# Reshaping a minibinder for an SRPBCC family protein

The target is an SRPBCC family protein from Gemmatimonadota.

Target sequence: MHIYQLRATQTLPIDIHTAWGFFSDPRNLQHITPSDMDFVITSPVPSQIHTGLFISYRLRVPPGVPLRWWTEIKHVEAPSRFVDEQRAGPYRLWYHEHRFTEVDDGVEVEDIVHYALPLGWFGRLAHWLFVRRQLQQIFHFRRQVLDERFPVDHTLETKATA

Starting binder: SMEAFIEAWRKILEKYGEGNPDKELAKRTLKKLRKAKDLKTKKQYLQAFVMLVLIIVNDAEAAANQ

The two are predicted to dock like this:
Amino acid sequence: MHIYQLRATQTLPIDIHTAWGFFSDPRNLQHITPSDMDFVITSPVPSQIHTGLFISYRLRVPPGVPLRWWTEIKHVEAPSRFVDEQRAGPYRLWYHEHRFTEVDDGVEVEDIVHYALPLGWFGRLAHWLFVRRQLQQIFHFRRQVLDERFPVDHTLETKATA
Amino acid sequence: SMEAFIEAWRKILEKYGEGNPDKELAKRTLKKLRKAKDLKTKKQYLQAFVMLVLIIVNDAEAAANQ
């Protein structure tokens, strides 16, 4: 089984409790998932995640084909860390660690994903052709939306009215 | 070739797909993939078809390991 890693790091100008409140609420996932994927949570979810929580959802991949995904929340260590692990879906392995670290000018948000595909060589070919690029595009979109949602405050410089 | 790739994944669907709730969706997606003429649309259906087959394979392998 070949295991791939994807890592994304981004600093947001917010405090760690704001970051935790946003990222640990499963209903916010739709806000950082590309809108054409029509992300819908299909299971009951509490107001706060906890270790052992199961979440089911449906998403649509272009051109609108629905996919099922079940995840289990693990290793909840508020406000700095949680893991979501696939229990059913397209991956043989999906282990997604979310980390939040206070830094001088905000919070460093880190996503570390270890994943694998089934079917040996056919899975590796699917990864090379599609899956790697799809994941890169999803995380690129996530970065852009987070930068727009939590912009750096430039109010002292921005009043050019001429 | 693309047709050889598609046929290989169709055979995987037939091997693992029996009784899976997504089998018919995967078959419909394959039909649309083969009918698509626009390259962008064809790539989208190919990716969707592959993702469905991956789900189906994982379901079957999980059941076999019970």

Every structure and outcome here comes from computational prediction, with no experiment to confirm it.

## 1. Position 45

Problem: Binder Tyr45, in helix 3, rests on target Pro63. Is tryptophan in its place a predicted gain, loss or wash?

Solution: A wash. The larger ring also reaches target Val65, to no evident benefit. The starting design remains the template, the best design so far.

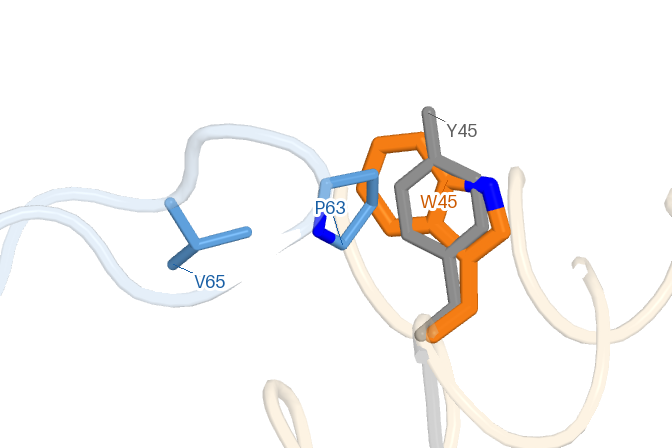
Tryptophan in place of Tyr45 (old side chain gray, new orange), with target Pro63 and Val65 in blue. Here and below, any dashes link polar atoms that lie close in one sampled model; a bond that most other predictions lack is treated as absent in the text.

## 2. Position 43

Problem: Binder Lys43, in helix 3, has no steady target contact. Does arginine in its place tighten predicted binding?

Solution: No, it stays roughly level. Arginine keeps the charge and only grazes target Phe130. The template stands.

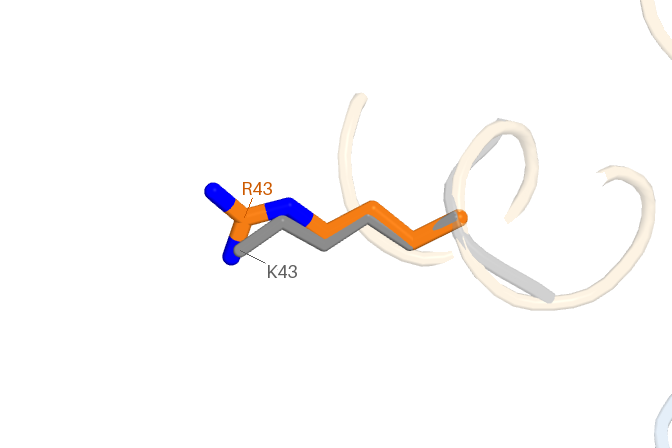
Arginine in place of Lys43, with no target residue close enough to draw.

## 3. Position 55

Problem: Binder Ile55, in helix 3, touches target Leu67, Gly89 and Pro90. What does valine in its place do to predicted affinity?

Solution: It raises it, and this variant becomes the template. Valine keeps those partners, while binder Ala48 gains target Val61 and binder Gln44 loses target Pro62. The smaller side chain may let the helix settle more snugly.

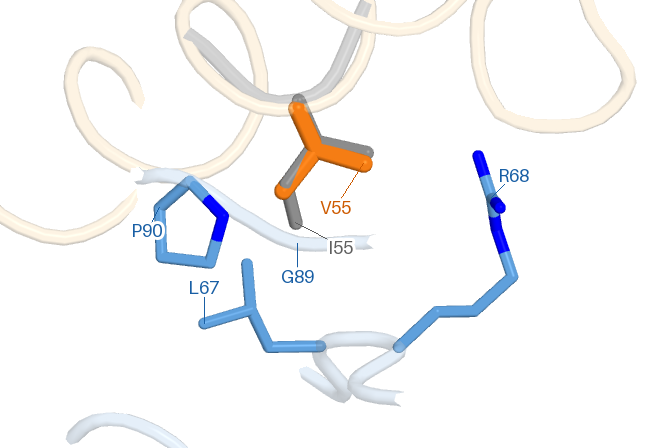
Valine in place of Ile55, with target Leu67, Gly89 and Pro90.

## 4. Position 8

Problem: Binder Ala8, in helix 1, just brushes target Phe122. Glutamine in its place: predicted gain, loss or wash?

Solution: A wash, so alanine stays. Glutamine meets Phe122 more fully, but a polar side chain probably earns little against that ring.

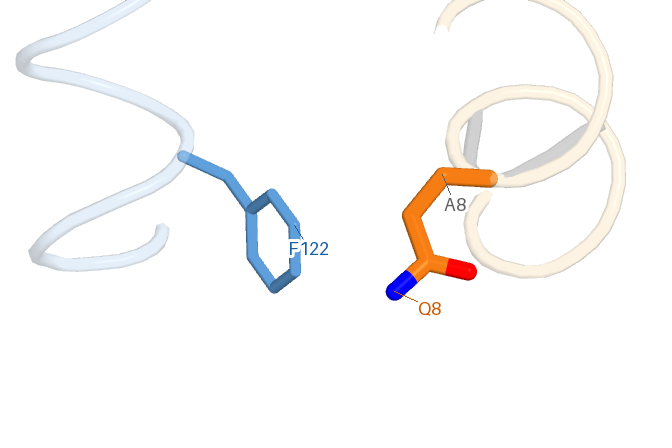
Glutamine in place of Ala8, with target Phe122.

## 5. Position 52

Problem: Binder Leu52, in helix 3, lies against target Val65 and Leu67. Is tryptophan in its place expected to stick better?

Solution: No, predicted binding is far worse, and leucine stays. Tryptophan keeps both partners and adds target Pro66, including a backbone hydrogen bond. The contacts don't explain the drop, though the ring may be too bulky beside this strand.

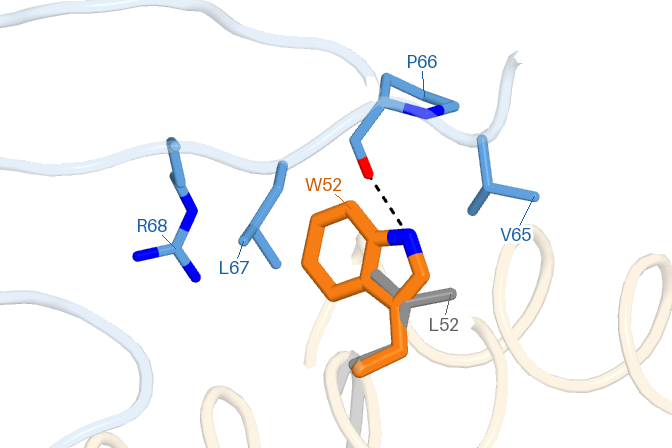
Tryptophan in place of Leu52, with target Val65, Pro66 and Leu67.

## 6. Position 51

Problem: Binder Met51, in helix 3, touches target Leu67 and Pro90. How does leucine in its place affect predicted affinity?

Solution: It leaves it about the same, so methionine stays. Leucine holds both partners and picks up target Val61, which binder Ala48 loses. Either hydrophobic side chain seems to serve.

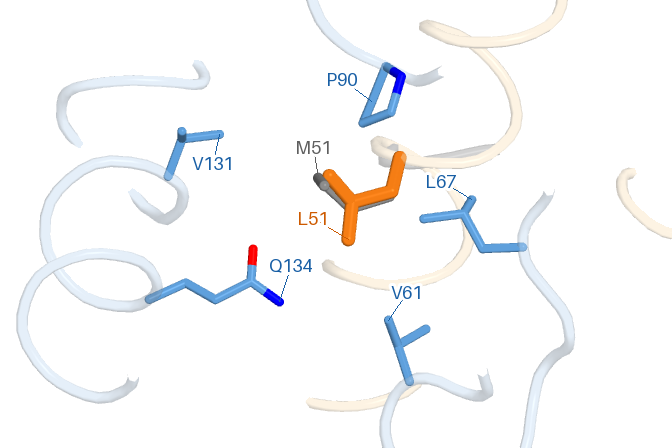
Leucine in place of Met51, with target Val61, Leu67 and Pro90.

## 7. Positions 22 and 59

Problem: Binder Asp22 (helix 2) and Asp59 (helix 3) each form a salt bridge with target Arg68. Serine in place of both: predicted gain, loss or wash?

Solution: A loss, so the aspartates stay. Neither serine holds a steady contact, and binder Val55 slips off target Leu67. Charge pairing probably matters, though the two bridges' shares cannot be separated.

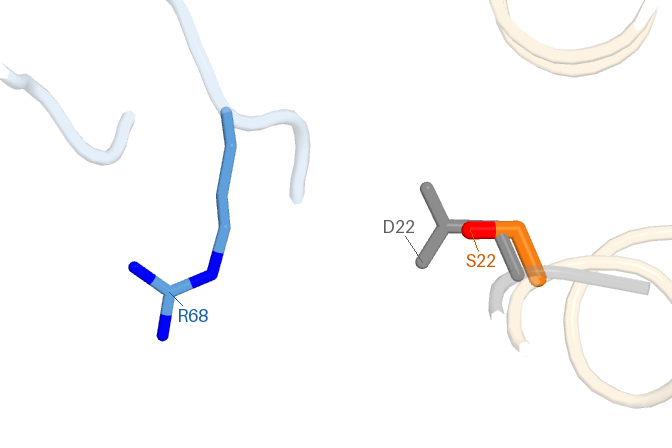
Serine in place of Asp22, with target Arg68.

## 8. Positions 25, 52 and 58

Problem: Binder Leu25 (helix 2) touches target Val65 and Pro66, and binder Leu52 touches target Val65 and Leu67. Binder Asn58 (helix 3) hydrogen-bonds to the backbone of target Gly89, Pro90 and Tyr91. Does predicted binding improve with tyrosine in place of Leu25, valine in place of Leu52 and leucine in place of Asn58?

Solution: No, it is far worse, and the template stands. No reliable binding arrangement emerges. Leucine's side chain cannot make asparagine's hydrogen bonds, but any of these mutations could be responsible.

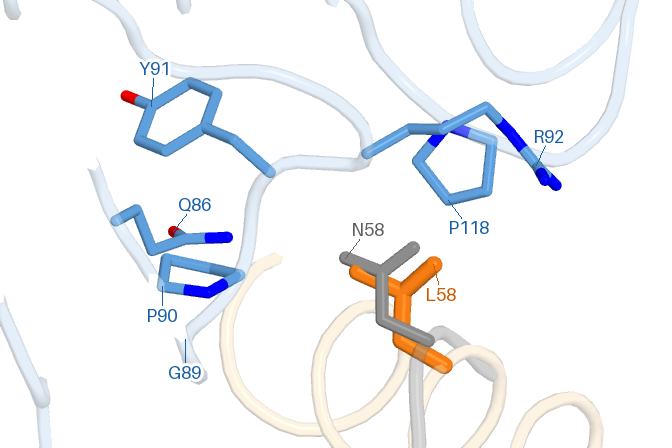
Leucine in place of Asn58, with target Gly89, Pro90 and Tyr91.

## 9. Positions 12, 16 and 58

Problem: Binder Ile12 touches target Leu119 and Phe122, and binder Tyr16, also in helix 1, began against Leu119. Binder Asn58 grips the target's loop backbone. What happens to predicted affinity with leucine in place of Ile12, proline in place of Tyr16 and phenylalanine in place of Asn58?

Solution: It falls sharply, and the template stands. The binder cannot be placed with confidence. Proline may disrupt the helix and phenylalanine lacks asparagine's amide, but neither effect is isolated.

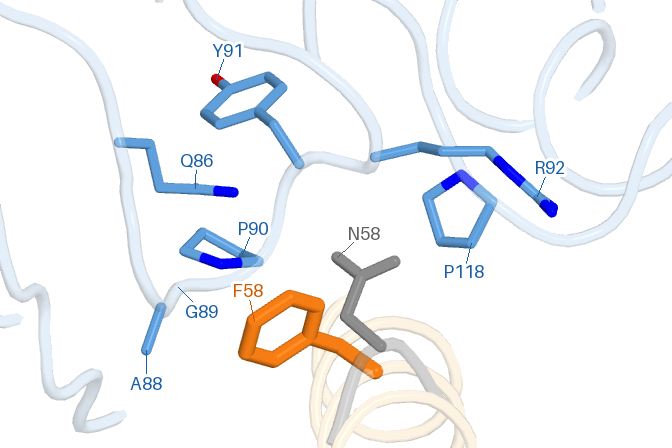
Phenylalanine in place of Asn58, with target Gly89, Pro90 and Tyr91.

## 10. Positions 20, 51 and 58

Problem: Binder Asn20, in a loop, skims target Arg68. Binder Met51 touches target Leu67 and Pro90, and binder Asn58 bonds to the target's Gly89–Tyr91 backbone. Serine in place of Asn20, leucine in place of Met51 and glutamine in place of Asn58: predicted gain, loss or wash?

Solution: A loss, so none is kept. Serine has no steady contact, leucine trades Leu67 for target Val61, and glutamine hydrogen-bonds only to Tyr91. Leu51 alone was neutral, so glutamine's extra length is a plausible suspect.

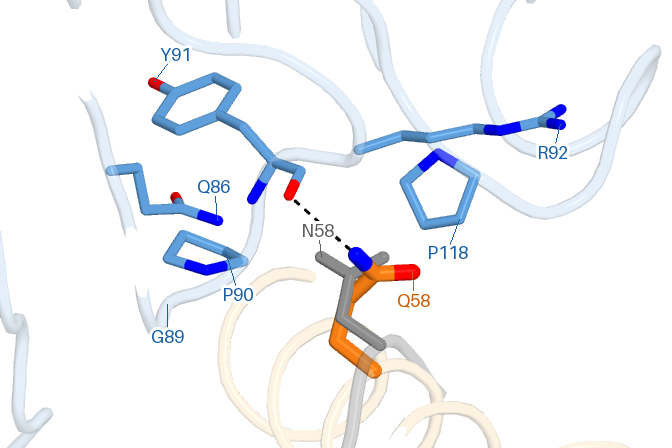
Glutamine in place of Asn58, with target Gly89, Pro90 and Tyr91.

## 11. Positions 45 and 54

Problem: Binder Tyr45 rests on target Pro63, and binder Leu54, also in helix 3, on target Pro90 and Pro118. Do tryptophan in place of Tyr45 and phenylalanine in place of Leu54 strengthen predicted binding?

Solution: Yes, and both enter the template. Tryptophan adds target Val65. Phenylalanine keeps the prolines and extends to target Leu117, Leu119, Gly123 and Ala126. Since Trp45 alone was neutral earlier, the likelier cause is Phe54 filling this hydrophobic pocket.

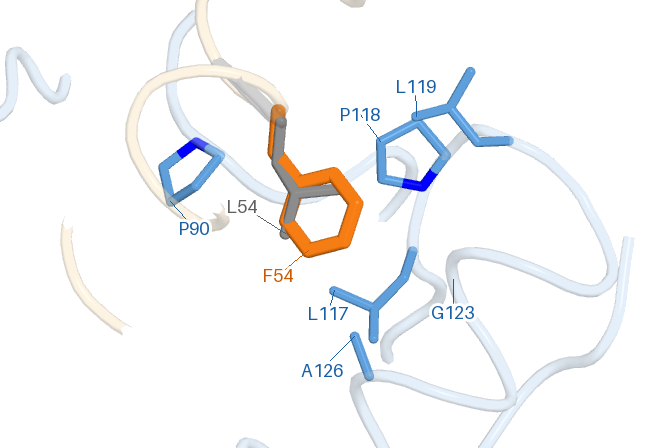
Phenylalanine in place of Leu54, with target Pro90, Leu117, Pro118, Leu119, Gly123 and Ala126.

## 12. Position 8

Problem: In the new template, binder Ala8 sits against target Phe122. What does glutamine in its place now do to predicted affinity?

Solution: It leaves it about level, and alanine stays. Glutamine touches the same ring, apparently offering nothing extra.

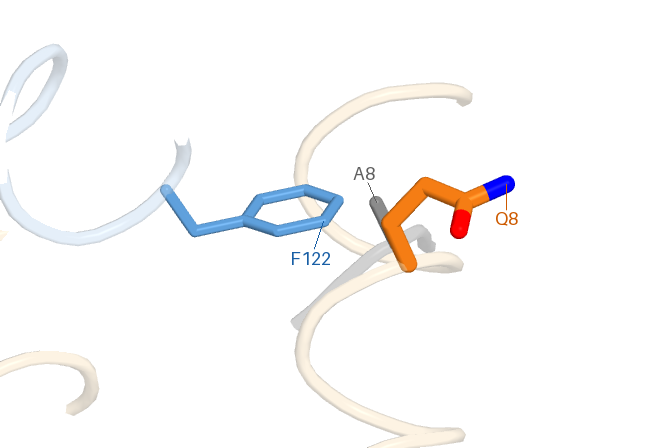
Glutamine in place of Ala8, with target Phe122.

## 13. Positions 25 and 54

Problem: Binder Leu25 touches target Pro66, and binder Phe54 occupies the pocket between target Pro90 and Ala126. Phenylalanine in place of Leu25 and leucine in place of Phe54: predicted gain, loss or wash?

Solution: A large loss, so the template stands. Phe25 adds target Val65, while Leu54 reaches only target Pro90 and Pro118. Emptying the pocket probably hurts, though bulk at position 25 may too.

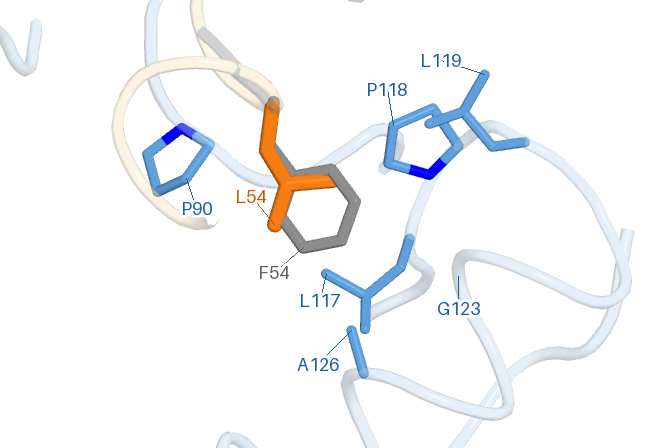
Leucine in place of Phe54, with target Pro90, Leu117, Pro118, Leu119, Gly123 and Ala126.

## 14. Positions 1, 43 and 47

Problem: Binder Ser1 and Lys43 have no steady target contacts. Binder Gln47, in helix 3, touches target Phe130 and hydrogen-bonds to target Gln134. Is tighter binding predicted with glycine in place of Ser1, arginine in place of Lys43 and histidine in place of Gln47?

Solution: Yes, and all three join the template. Glycine makes no steady contact, while arginine hydrogen-bonds to the backbone of target Leu129. Histidine gives up the hydrogen bond but nestles among target Val61, Phe130 and Gln134. Arg43 alone was neutral earlier, so histidine's ring or the combination may be responsible.

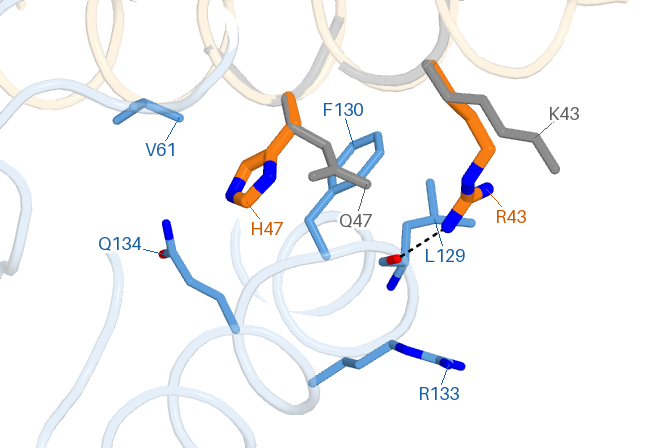
Histidine in place of Gln47 and arginine in place of Lys43, with target Val61, Leu129, Phe130 and Gln134.

## 15. Positions 43 and 46

Problem: Binder Arg43 bonds to target Leu129's backbone, and binder Leu46, in helix 3, leans on target Phe130. What do lysine in place of Arg43 and aspartate in place of Leu46 do to predicted affinity?

Solution: They reduce it greatly, leaving no trustworthy modelled complex, and neither is kept. Earlier templates managed with Lys43, so a negative charge against Phe130 is the likelier culprit.

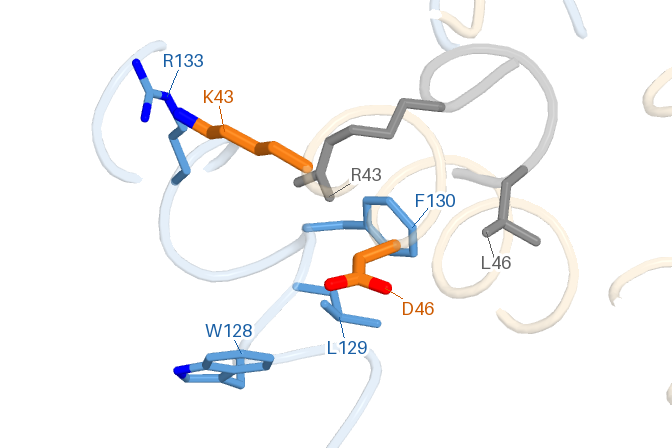
Aspartate in place of Leu46 and lysine in place of Arg43, laid onto the template's pose beside target Leu129 and Phe130.

## 16. Position 48

Problem: Binder Ala48, in helix 3, tucks against target Val61 and Val65. Leucine in its place: predicted gain, loss or wash?

Solution: A large loss, so alanine stays. Leucine meets target Val61 and Gly64, while binder Leu25, Trp45 and Met51 lose target Pro66, Val65 and Val61, respectively. The extra bulk probably displaces this stretch of the target.

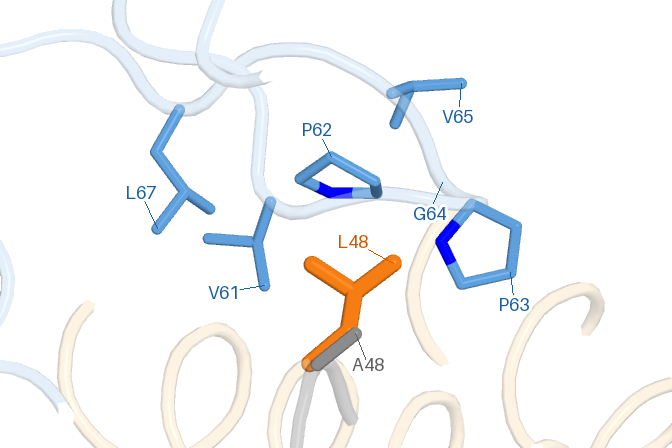
Leucine in place of Ala48, with target Val61, Gly64 and Val65.

## 17. Position 51

Problem: Binder Met51 now touches target Val61, Leu67 and Pro90. Does asparagine in its place improve predicted binding?

Solution: No, it worsens it, and methionine stays. Asparagine retains only Leu67. Short and polar, it seems unsuited to a hydrophobic spot where leucine was tolerated.

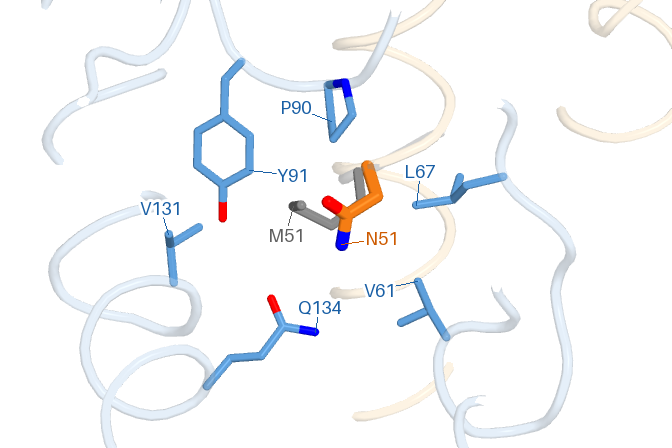
Asparagine in place of Met51, with target Val61, Leu67 and Pro90.

## 18. Positions 5, 48 and 52

Problem: Binder Phe5 (helix 1) touches target Leu125 and Leu129. Binder Ala48 and Leu52 cover target Val61, Val65 and Leu67. How does predicted affinity respond to isoleucine in place of Phe5, glycine in place of Ala48 and serine in place of Leu52?

Solution: It hardly moves, and the template stands. Each new residue only grazes the old partners. New contacts, such as binder Trp9 with target Leu125 and binder Tyr16 with target Leu119, may compensate.

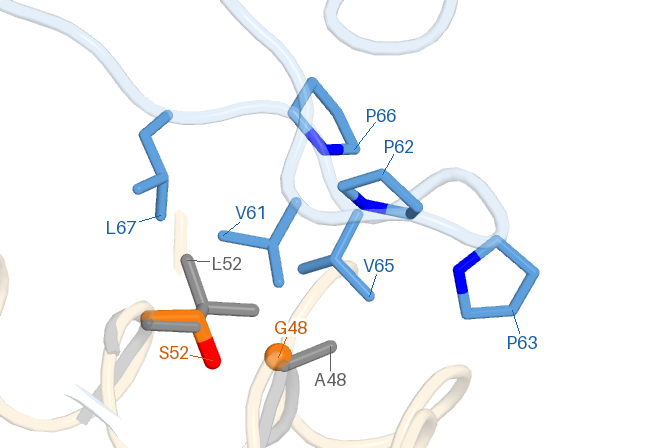
Glycine in place of Ala48 and serine in place of Leu52, with target Val61, Val65 and Leu67.

## What this target wants

The best design is variant 14, carrying Gly1, Arg43, Trp45, His47, Phe54 and Val55. Its interface is confidently modelled, and it is predicted to bind far better than the start.

Final binder: GMEAFIEAWRKILEKYGEGNPDKELAKRTLKKLRKAKDLKTKRQWLHAFVMLVFVIVNDAEAAANQ

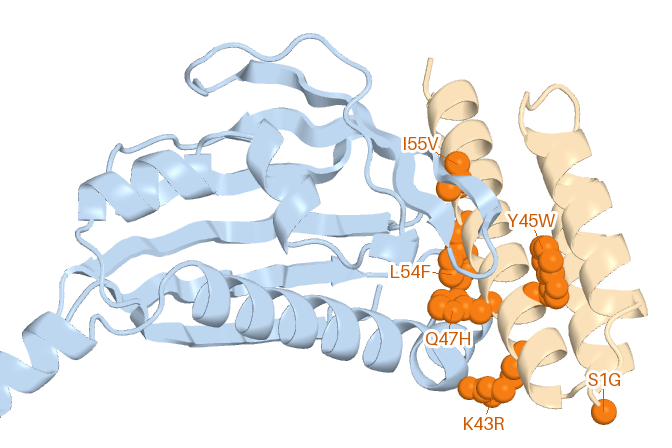
The final complex, target pale blue and binder pale orange, with side chains that differ from the start as orange spheres.

The predictions favor a largely hydrophobic helix 3 on the binder: phenylalanine at 54 for the pocket around target Pro118, compact valine at 55, methionine or leucine at 51, and leucine at 46 against target Phe130. Binder Trp9 and Ile12 cover target Leu119 and Phe122 from helix 1.

Among polar binder residues, they favor Asn58 for the target's Gly89–Tyr91 backbone and aspartates at 22 and 59 for target Arg68. Binder Arg43 and His47 suit the area around target Phe130, though their benefit appears only in a combined variant.

The predictions argue against extra bulk at binder positions 48 and 52, where smaller residues are tolerated, and against a short polar residue at 51. Variants with aspartate at 46, an aromatic ring at 25 or any tested replacement for Asn58 also fare worse, always alongside other mutations.